# Binder variants against an activator of Hsp90 ATPase homologue 1/2-like protein

The target was the activator of Hsp90 ATPase homologue 1/2-like C-terminal domain-containing protein from Micrococcaceae, possibly a single domain of it.

Target sequence: MPLIRKFADDSSGSVVLRWCFNVSADRLWNVLTGCQTLPLWLGTHRAGNLAVGSTVKIEHAEGYICESLIERIDPATALEMSWKFPEESESKVSWILRSVPIGAELVLTHLNISVDVTTYLAGWETHLTYLESVLLGAPRSMDQFWDLYREIYESLGDSPAPLP

Starting minibinder and initial template: MSSEEIIDAIVDLLGESTGVSPEELRRFLESFNEEELEELYEIVEEIKSGSPTRERAESVVDFFSRHGASDFRTKYKFVKIFMVLIRRAR

Backbone model:
């Protein structure tokens, strides 16, 4: 049971994805926040602790680092943080997890996006597809990232795309 | 135009706007063949002209997913750079 719902609103700069994973909330949390698993789906942890008031630095490309001030952390339940790439205004990302009968639900909310929200909607769906592959024990090759991103992005025309 | 001439033109159009050095931008562009560079140049010109943001974003995504020898992370950086440029042109 993969992606349930995705939504973007350009006028408010917001993106929301709701995704169900066939794993426990604890397992989802550990992979979501693990320094060893992050490079398999998001980027390389370079600095900072996962603690309120700490700034975490995740490198997505050589020298292209996202800085996130941790604002809330409740293990297996919630992570809220700022989101600051070079040349973008600071935005906010919220990760809310809960246990459900089939596993765990993740609601990812990204607010105050200063670039085209469709790029972030497609980007997050691509990253979460990679996260799911890690959770299932079969990590996708990063060589496939841009083909998947293109397919997702193009599917976001004026109509909702079918889920993969 | 030759690949070098196209690269020079792209660097001239973008260098002040990208936040990366002209040398880094040139190294990235050298991963493309002449036909790909011609397509990218057209994309850059349309961004500067203020063409519809969604159409230009789709062109950037399609171009970088299909072309260039650069690794995933280098493409990530430049996709992000182009998306900022598209927003600024509006």
């Amino acid at each position: 049971m993969p992606l349930i719902r995705k939504f973007a609103d350009d006028s408010s700069g917001s993106v929301v994805l709701r995704w169900c994973f066939n794993v426990s909330a604890d397992r989802l949390w550990n992979v979501l926040t693990g320094c060893q698993t992050l490079p398999l789906w998001l980027g390389t942890h370079r600095a900072g602790n996962l603690a309120v008031g700490s700034t975490v630095k995740i490198e997505h490309a050589e020298g292209y680092i996202c800085e996130s001030l941790i604002e809330r952390i409740d293990p297996a339940t919630a992570l809220e943080m700022s989101w600051k790439f070079p040349e973008e205004s600071e935005s906010k990302v919220s990760w809310i997890l809960r246990s459900v009968p089939i596993g765990a639900e993740l609601v990812l909310t990204h607010l105050n996006i200063s670039v085209d929200v469709t790029t972030y909607l497609a980007g997050w769906e691509t990253h979460l597809t990679y996260l799911e592959s890690v959770l299932l024990g079969a990590p996708r090759s990063m060589d496939q990232f841009w083909d998947l991103y293109r397919e997702i992005y193009e599917s976001l025309g004026d109509s909702p795309a079918p889920l993969p | 135009m030759s690949s070098e001439e196209i690269i020079d033109a792209i660097v001239d159009l973008l260098g002040e706007s990208t936040g990366v050095s002209p040398e880094e931008l040139r190294r990235f562009l050298e991963s493309f063949n002449e036909e790909e560079l011609e397509e990218l140049y057209e994309i850059v010109e349309e961004i500067k002209s203020g063409s519809p943001t969604r159409e230009r974003a789709e062109s950037v995504v399609d171009f970088f997913s299909r072309h260039g020898a650069s690794d995933f992370r280098t493409k990530y950086k430049f996709v992000k750079i182009f998306m900022v440029l598209i927003r600024r042109a509006r």

All structures, and all gains, losses and neutral effects described here, were computational estimates rather than measurements.

## 1. V79P and R87Y

These helix 5 edits were predicted to impair binding severely. Binder V79 had rested against target W146, while R87 had touched target V115 and hydrogen-bonded to the S114 backbone. The variant could not be placed reliably. Proline may have distorted the helix, although the edits' effects were inseparable.

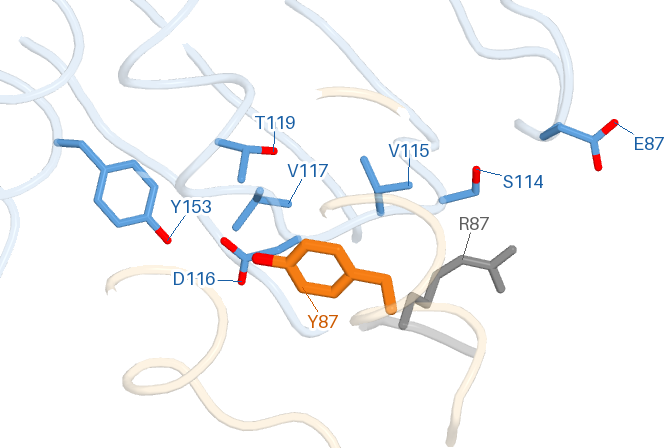
R87Y, laid onto the template's pose near target S114, V115 and D116, with the old side chain gray, the new one orange and target residues blue. In every panel, a dashed line is a polar contact in that particular model; a bond that most other predictions lack is treated as absent in the text.

## 2. F72Y and Y76I

Together, these helix 5 edits were predicted to destabilize the complex. Binder F72 had contacted target M142, F145 and W146. Y76 had lain against target F145 and W146 and hydrogen-bonded to H60 and H127. Although the new arrangement was uncertain, isoleucine lacks both ring and hydroxyl, making Y76I the likelier cause.

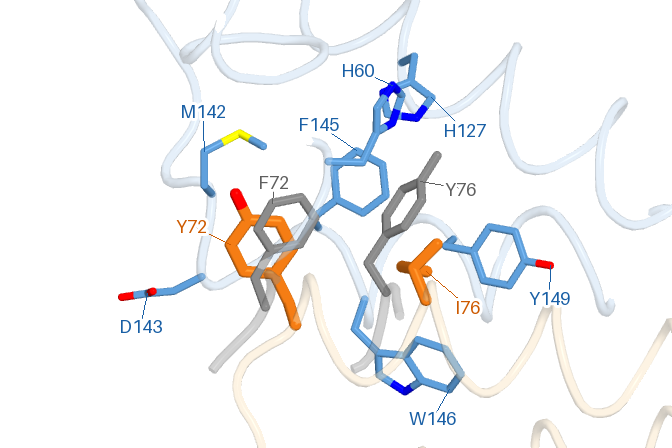
Y76I and F72Y with target H60, H127, M142, F145 and W146.

## 3. V61M and R88E

The pair was predicted to impair binding. Binder V61, in helix 4, had packed against target Y149, R150 and Y153, and R88, in helix 5, had formed a salt bridge with target E87. No dependable model emerged, but glutamate could have turned that attraction into repulsion.

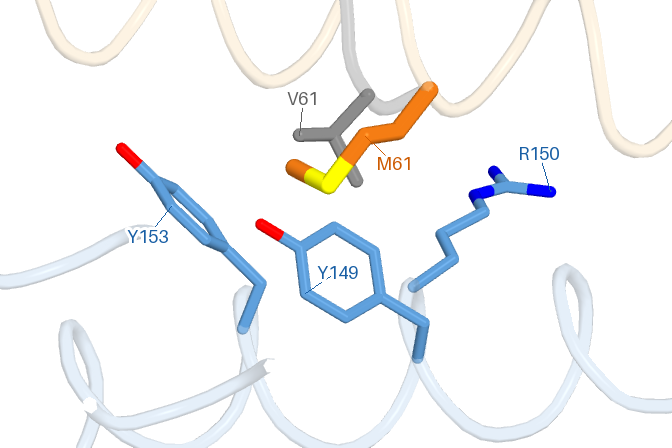
V61M with target Y149, R150 and Y153.

## 4. K80M

This helix 5 edit was predicted to destabilize the complex. Binder K80 had lain along target Y64 and F85, forming a salt bridge with E88 and a hydrogen bond with Y120. The variant's position was unresolved. Methionine lacks lysine's charged tip, on which this particular template may have depended.

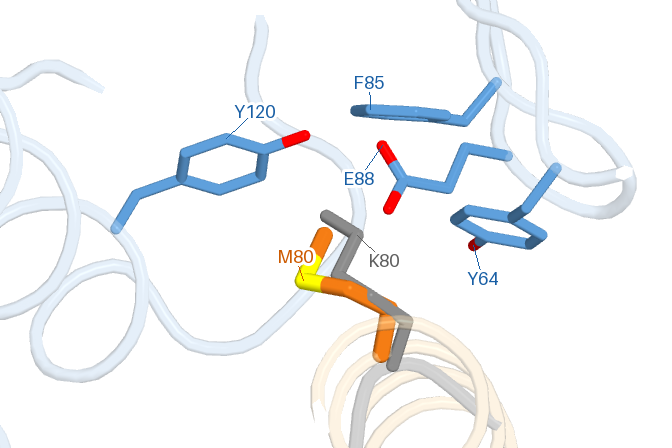
K80M with target Y64, F85, E88 and Y120.

## 5. D62S and V79Q

Binding was predicted to suffer with these edits. D62S removed a helix 4 negative charge near target E154, while V79Q put a polar amide where valine had touched target W146. Poorer hydrophobic packing may have outweighed any relief of repulsion, but no reliable structure was available to confirm this.

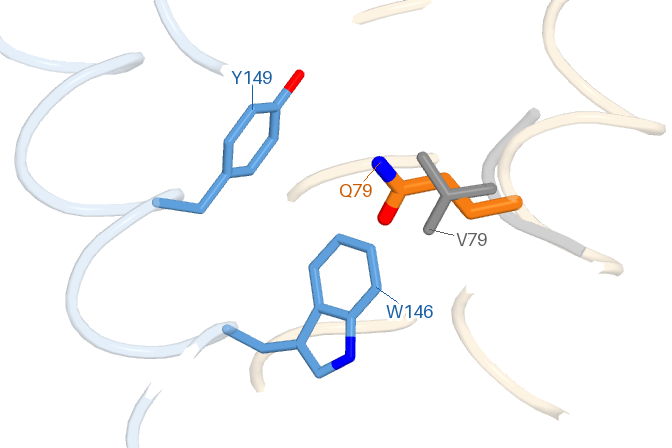
V79Q with target W146 and Y149.

## 6. V61I and F72Y

This combination was predicted to improve binding greatly and became the template. Binder I61 retained valine's contacts with target Y149, R150 and Y153, perhaps filling that helical surface better. Y72 kept target M142, F145 and the backbone hydrogen bond to W146, but no longer packed against W146. These similar contacts did not reveal which edit mattered.

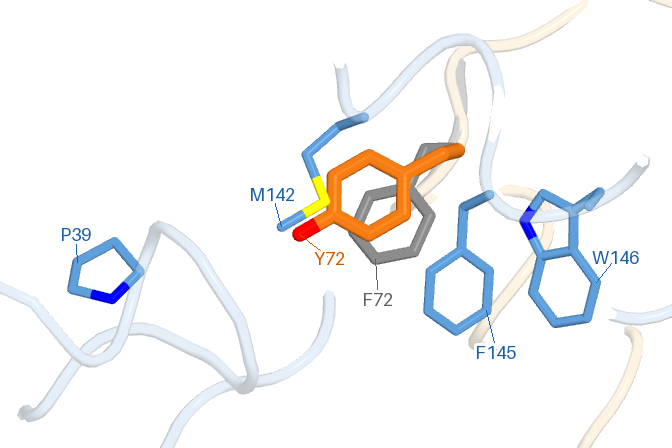
F72Y with target M142, F145 and W146.

## 7. K77I and R88Y

These helix 5 edits were predicted to destabilize the complex markedly. Binder K77 had touched target Y64 and hydrogen-bonded to the E62 backbone, and R88 had paired with target E87. The binding mode became uncertain, plausibly because neither replacement offered a positive tip for these oxygen atoms.

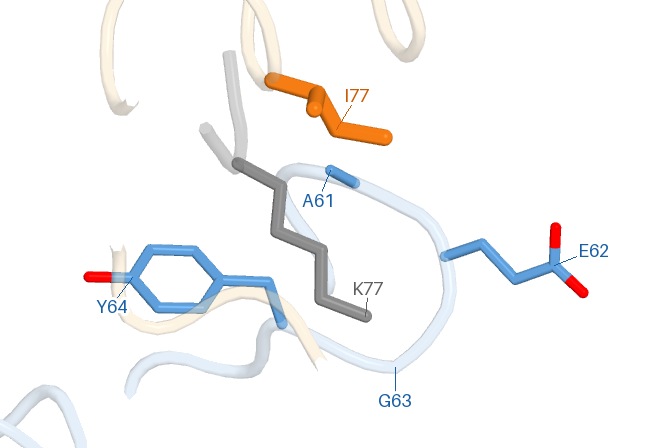
K77I with target E62 and Y64.

## 8. K77S and K80M

Replacing both lysines was predicted to impair binding sharply, and left no trustworthy model. Serine was probably too short to reach the target E62 backbone, and methionine could not form a salt bridge with target E88. Neither edit could be assigned the loss alone.

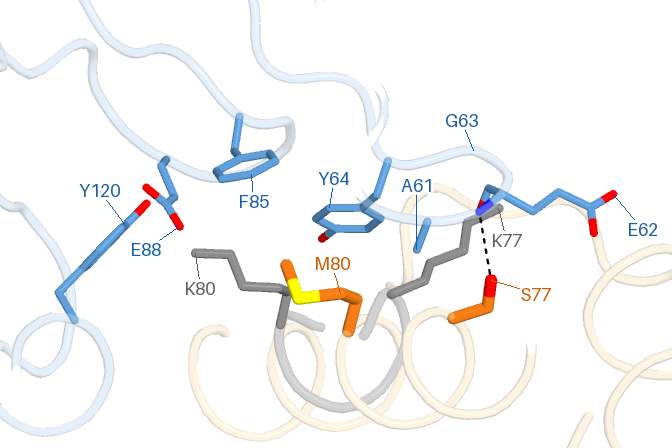
K80M and K77S with target E62, Y64, F85, E88 and Y120.

## 9. M83F

This helix 5 edit was predicted to stabilize the complex and was carried forward. Methionine had touched target T119, whereas phenylalanine also reached Y149, suggesting that its broad ring bridged these helical residues better. Binder D62 also no longer lay close to the like charge of target E154.

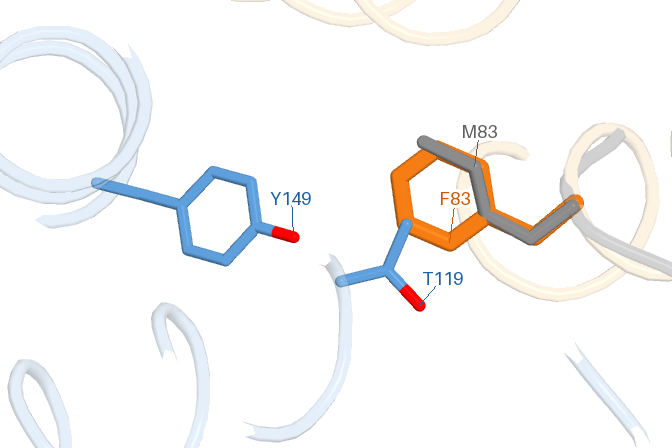
M83F with target T119 and Y149.

## 10. K75L and K80R

These helix 5 edits were predicted to impair binding substantially. Binder L75 still touched target W146, and R80 kept all of lysine's interactions while adding packing against target Y120. Binder R87 lost its hydrogen bond to the target S114 backbone, but the contacts hardly explained so large a decline.

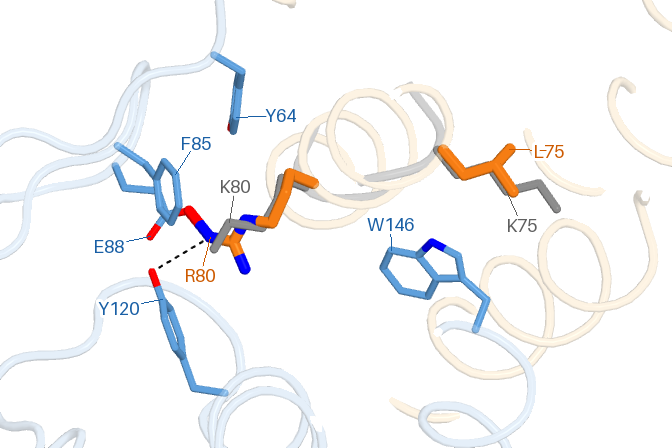
K80R and K75L with target Y64, F85, E88, Y120 and W146.

## 11. S65A and K80M

Predicted binding was essentially unchanged, and the template was retained. Binder A65, in helix 4, kept contact with target W146 and R150 but lost serine's hydrogen bond to R150. M80 touched target Y64 and F85 without lysine's polar bonds, and binder D62 again approached target E154. The cost of K80M thus appeared context-dependent, possibly cushioned by earlier edits or by helix-favoring alanine.

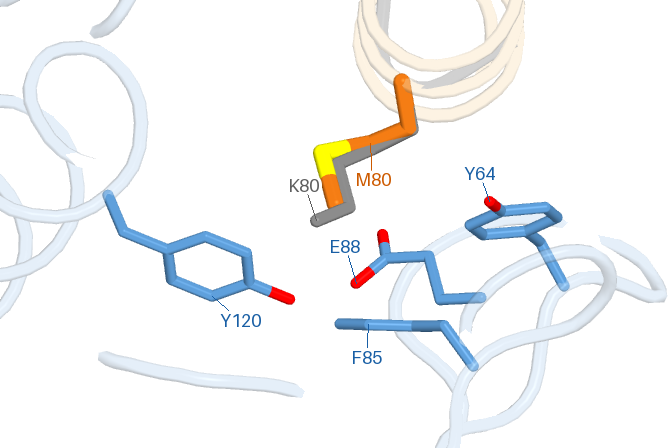
K80M with target Y64, F85, E88 and Y120.

## 12. R87K and R88K

The lysine pair was predicted to leave stability about the same and was not adopted. Binder K87 only grazed target S114 and V115, losing arginine's hydrogen bond, while K88 preserved the salt bridge to target E87. Positive charge may have mattered more than exact shape beside these loops.

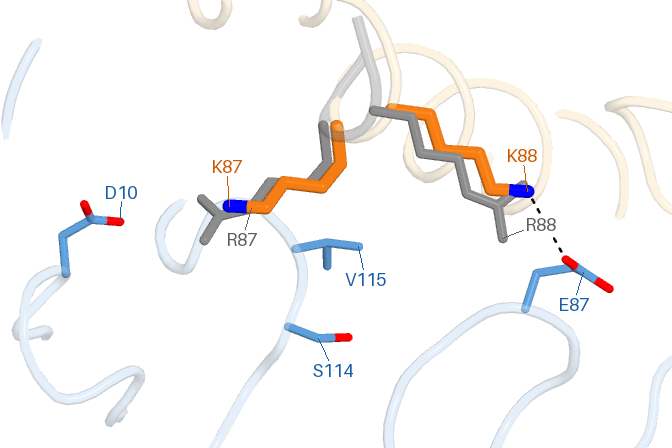
R87K and R88K with target D10, E87, S114 and V115.

## 13. A57N and R73E

These edits were predicted to improve binding, and both entered the template. Binder A57, in helix 4, had scarcely reached target Y153; asparagine packed against it and hydrogen-bonded to it and to target D116. E73, in helix 5, touched target A61 as arginine had. Elsewhere, binder R54 gained contact with target L156, and D62 met target R150 while nearing E154. The amide's bonds offered a plausible explanation, though neither edit was tested alone.

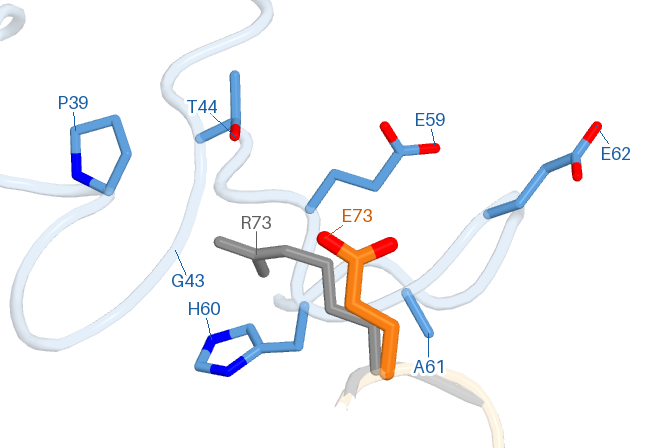
R73E with target H60, A61 and E62.

## 14. V79F and R87L

A large destabilization was predicted for this pair, whose placement was unreliable. In the template, binder R87 had salt bridges with target D10 and D116, which leucine could not supply. Phenylalanine may also have been too bulky for valine's place against target W146.

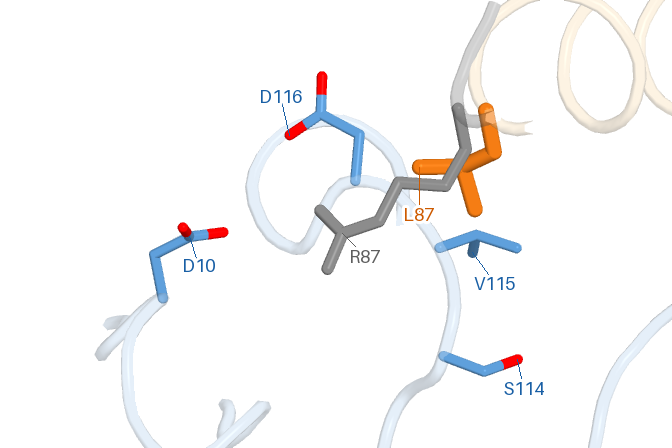
R87L with target D10, S114, V115 and D116.

## 15. Y72F and F83Y

Moving a hydroxyl between these positions was predicted to impair binding greatly. Binder Y72 had contacted target M142, F145 and W146, and F83 target T119 and Y149. No credible structure resulted. Desolvating a hydroxyl at 83 may have been costly, as may losing one at 72.

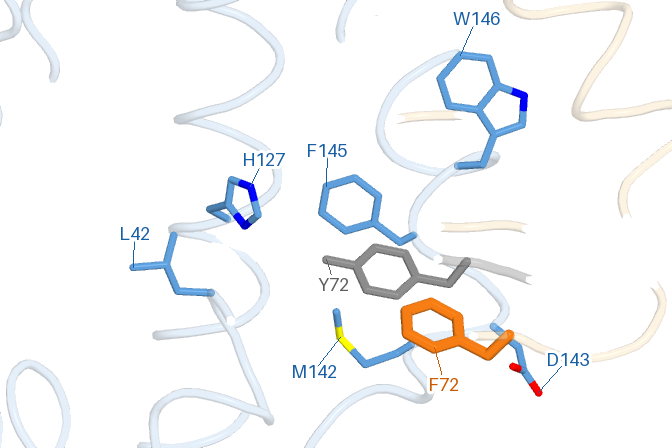
Y72F with target M142, F145 and W146.

## Final design and target preferences

The best design, variant 13, carried A57N, V61I, F72Y, R73E and M83F. It had a confidently modelled interface and was predicted to bind far better than the starting minibinder.

Final sequence: MSSEEIIDAIVDLLGESTGVSPEELRRFLESFNEEELEELYEIVEEIKSGSPTRERNESVIDFFSRHGASDYETKYKFVKIFFVLIRRAR

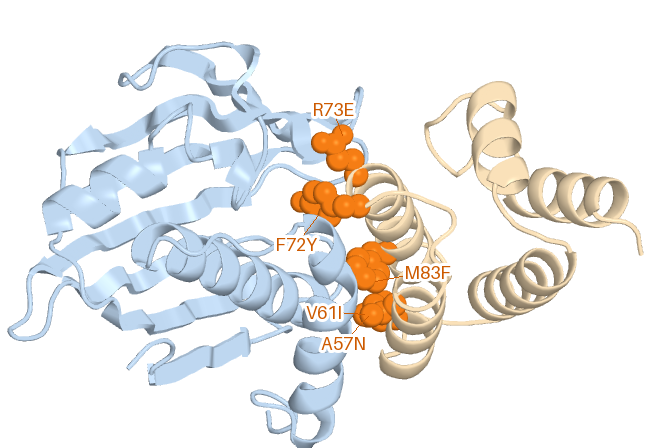
The final complex, with the target pale blue, the binder pale orange and side chains differing from the start as orange spheres.

The predictions favored a hydrophobic and aromatic binder face against the target's helices: I61 on target Y149, R150 and Y153, Y72 on M142 and F145, compact V79 on W146, and F83 between T119 and Y149. Hydrogen bonds complemented this packing, from binder Y76 to target H60 and H127, and from binder N57 to target D116 and Y153.

Toward the target's acidic loops, the models favored long, positive side chains at binder positions 77, 87 and 88, with lysine tolerated at the last two. Lysine was also the safest choice at 80, although methionine was tolerated in one combination.

The predictions argued against removing the ring and hydroxyl at binder 76, removing positive charge at 77, 87 or 88, placing proline, glutamine or phenylalanine at 79, and combining Y72F with F83Y or K75L with K80R. These cautions all came from paired edits, so individual contributions remained uncertain.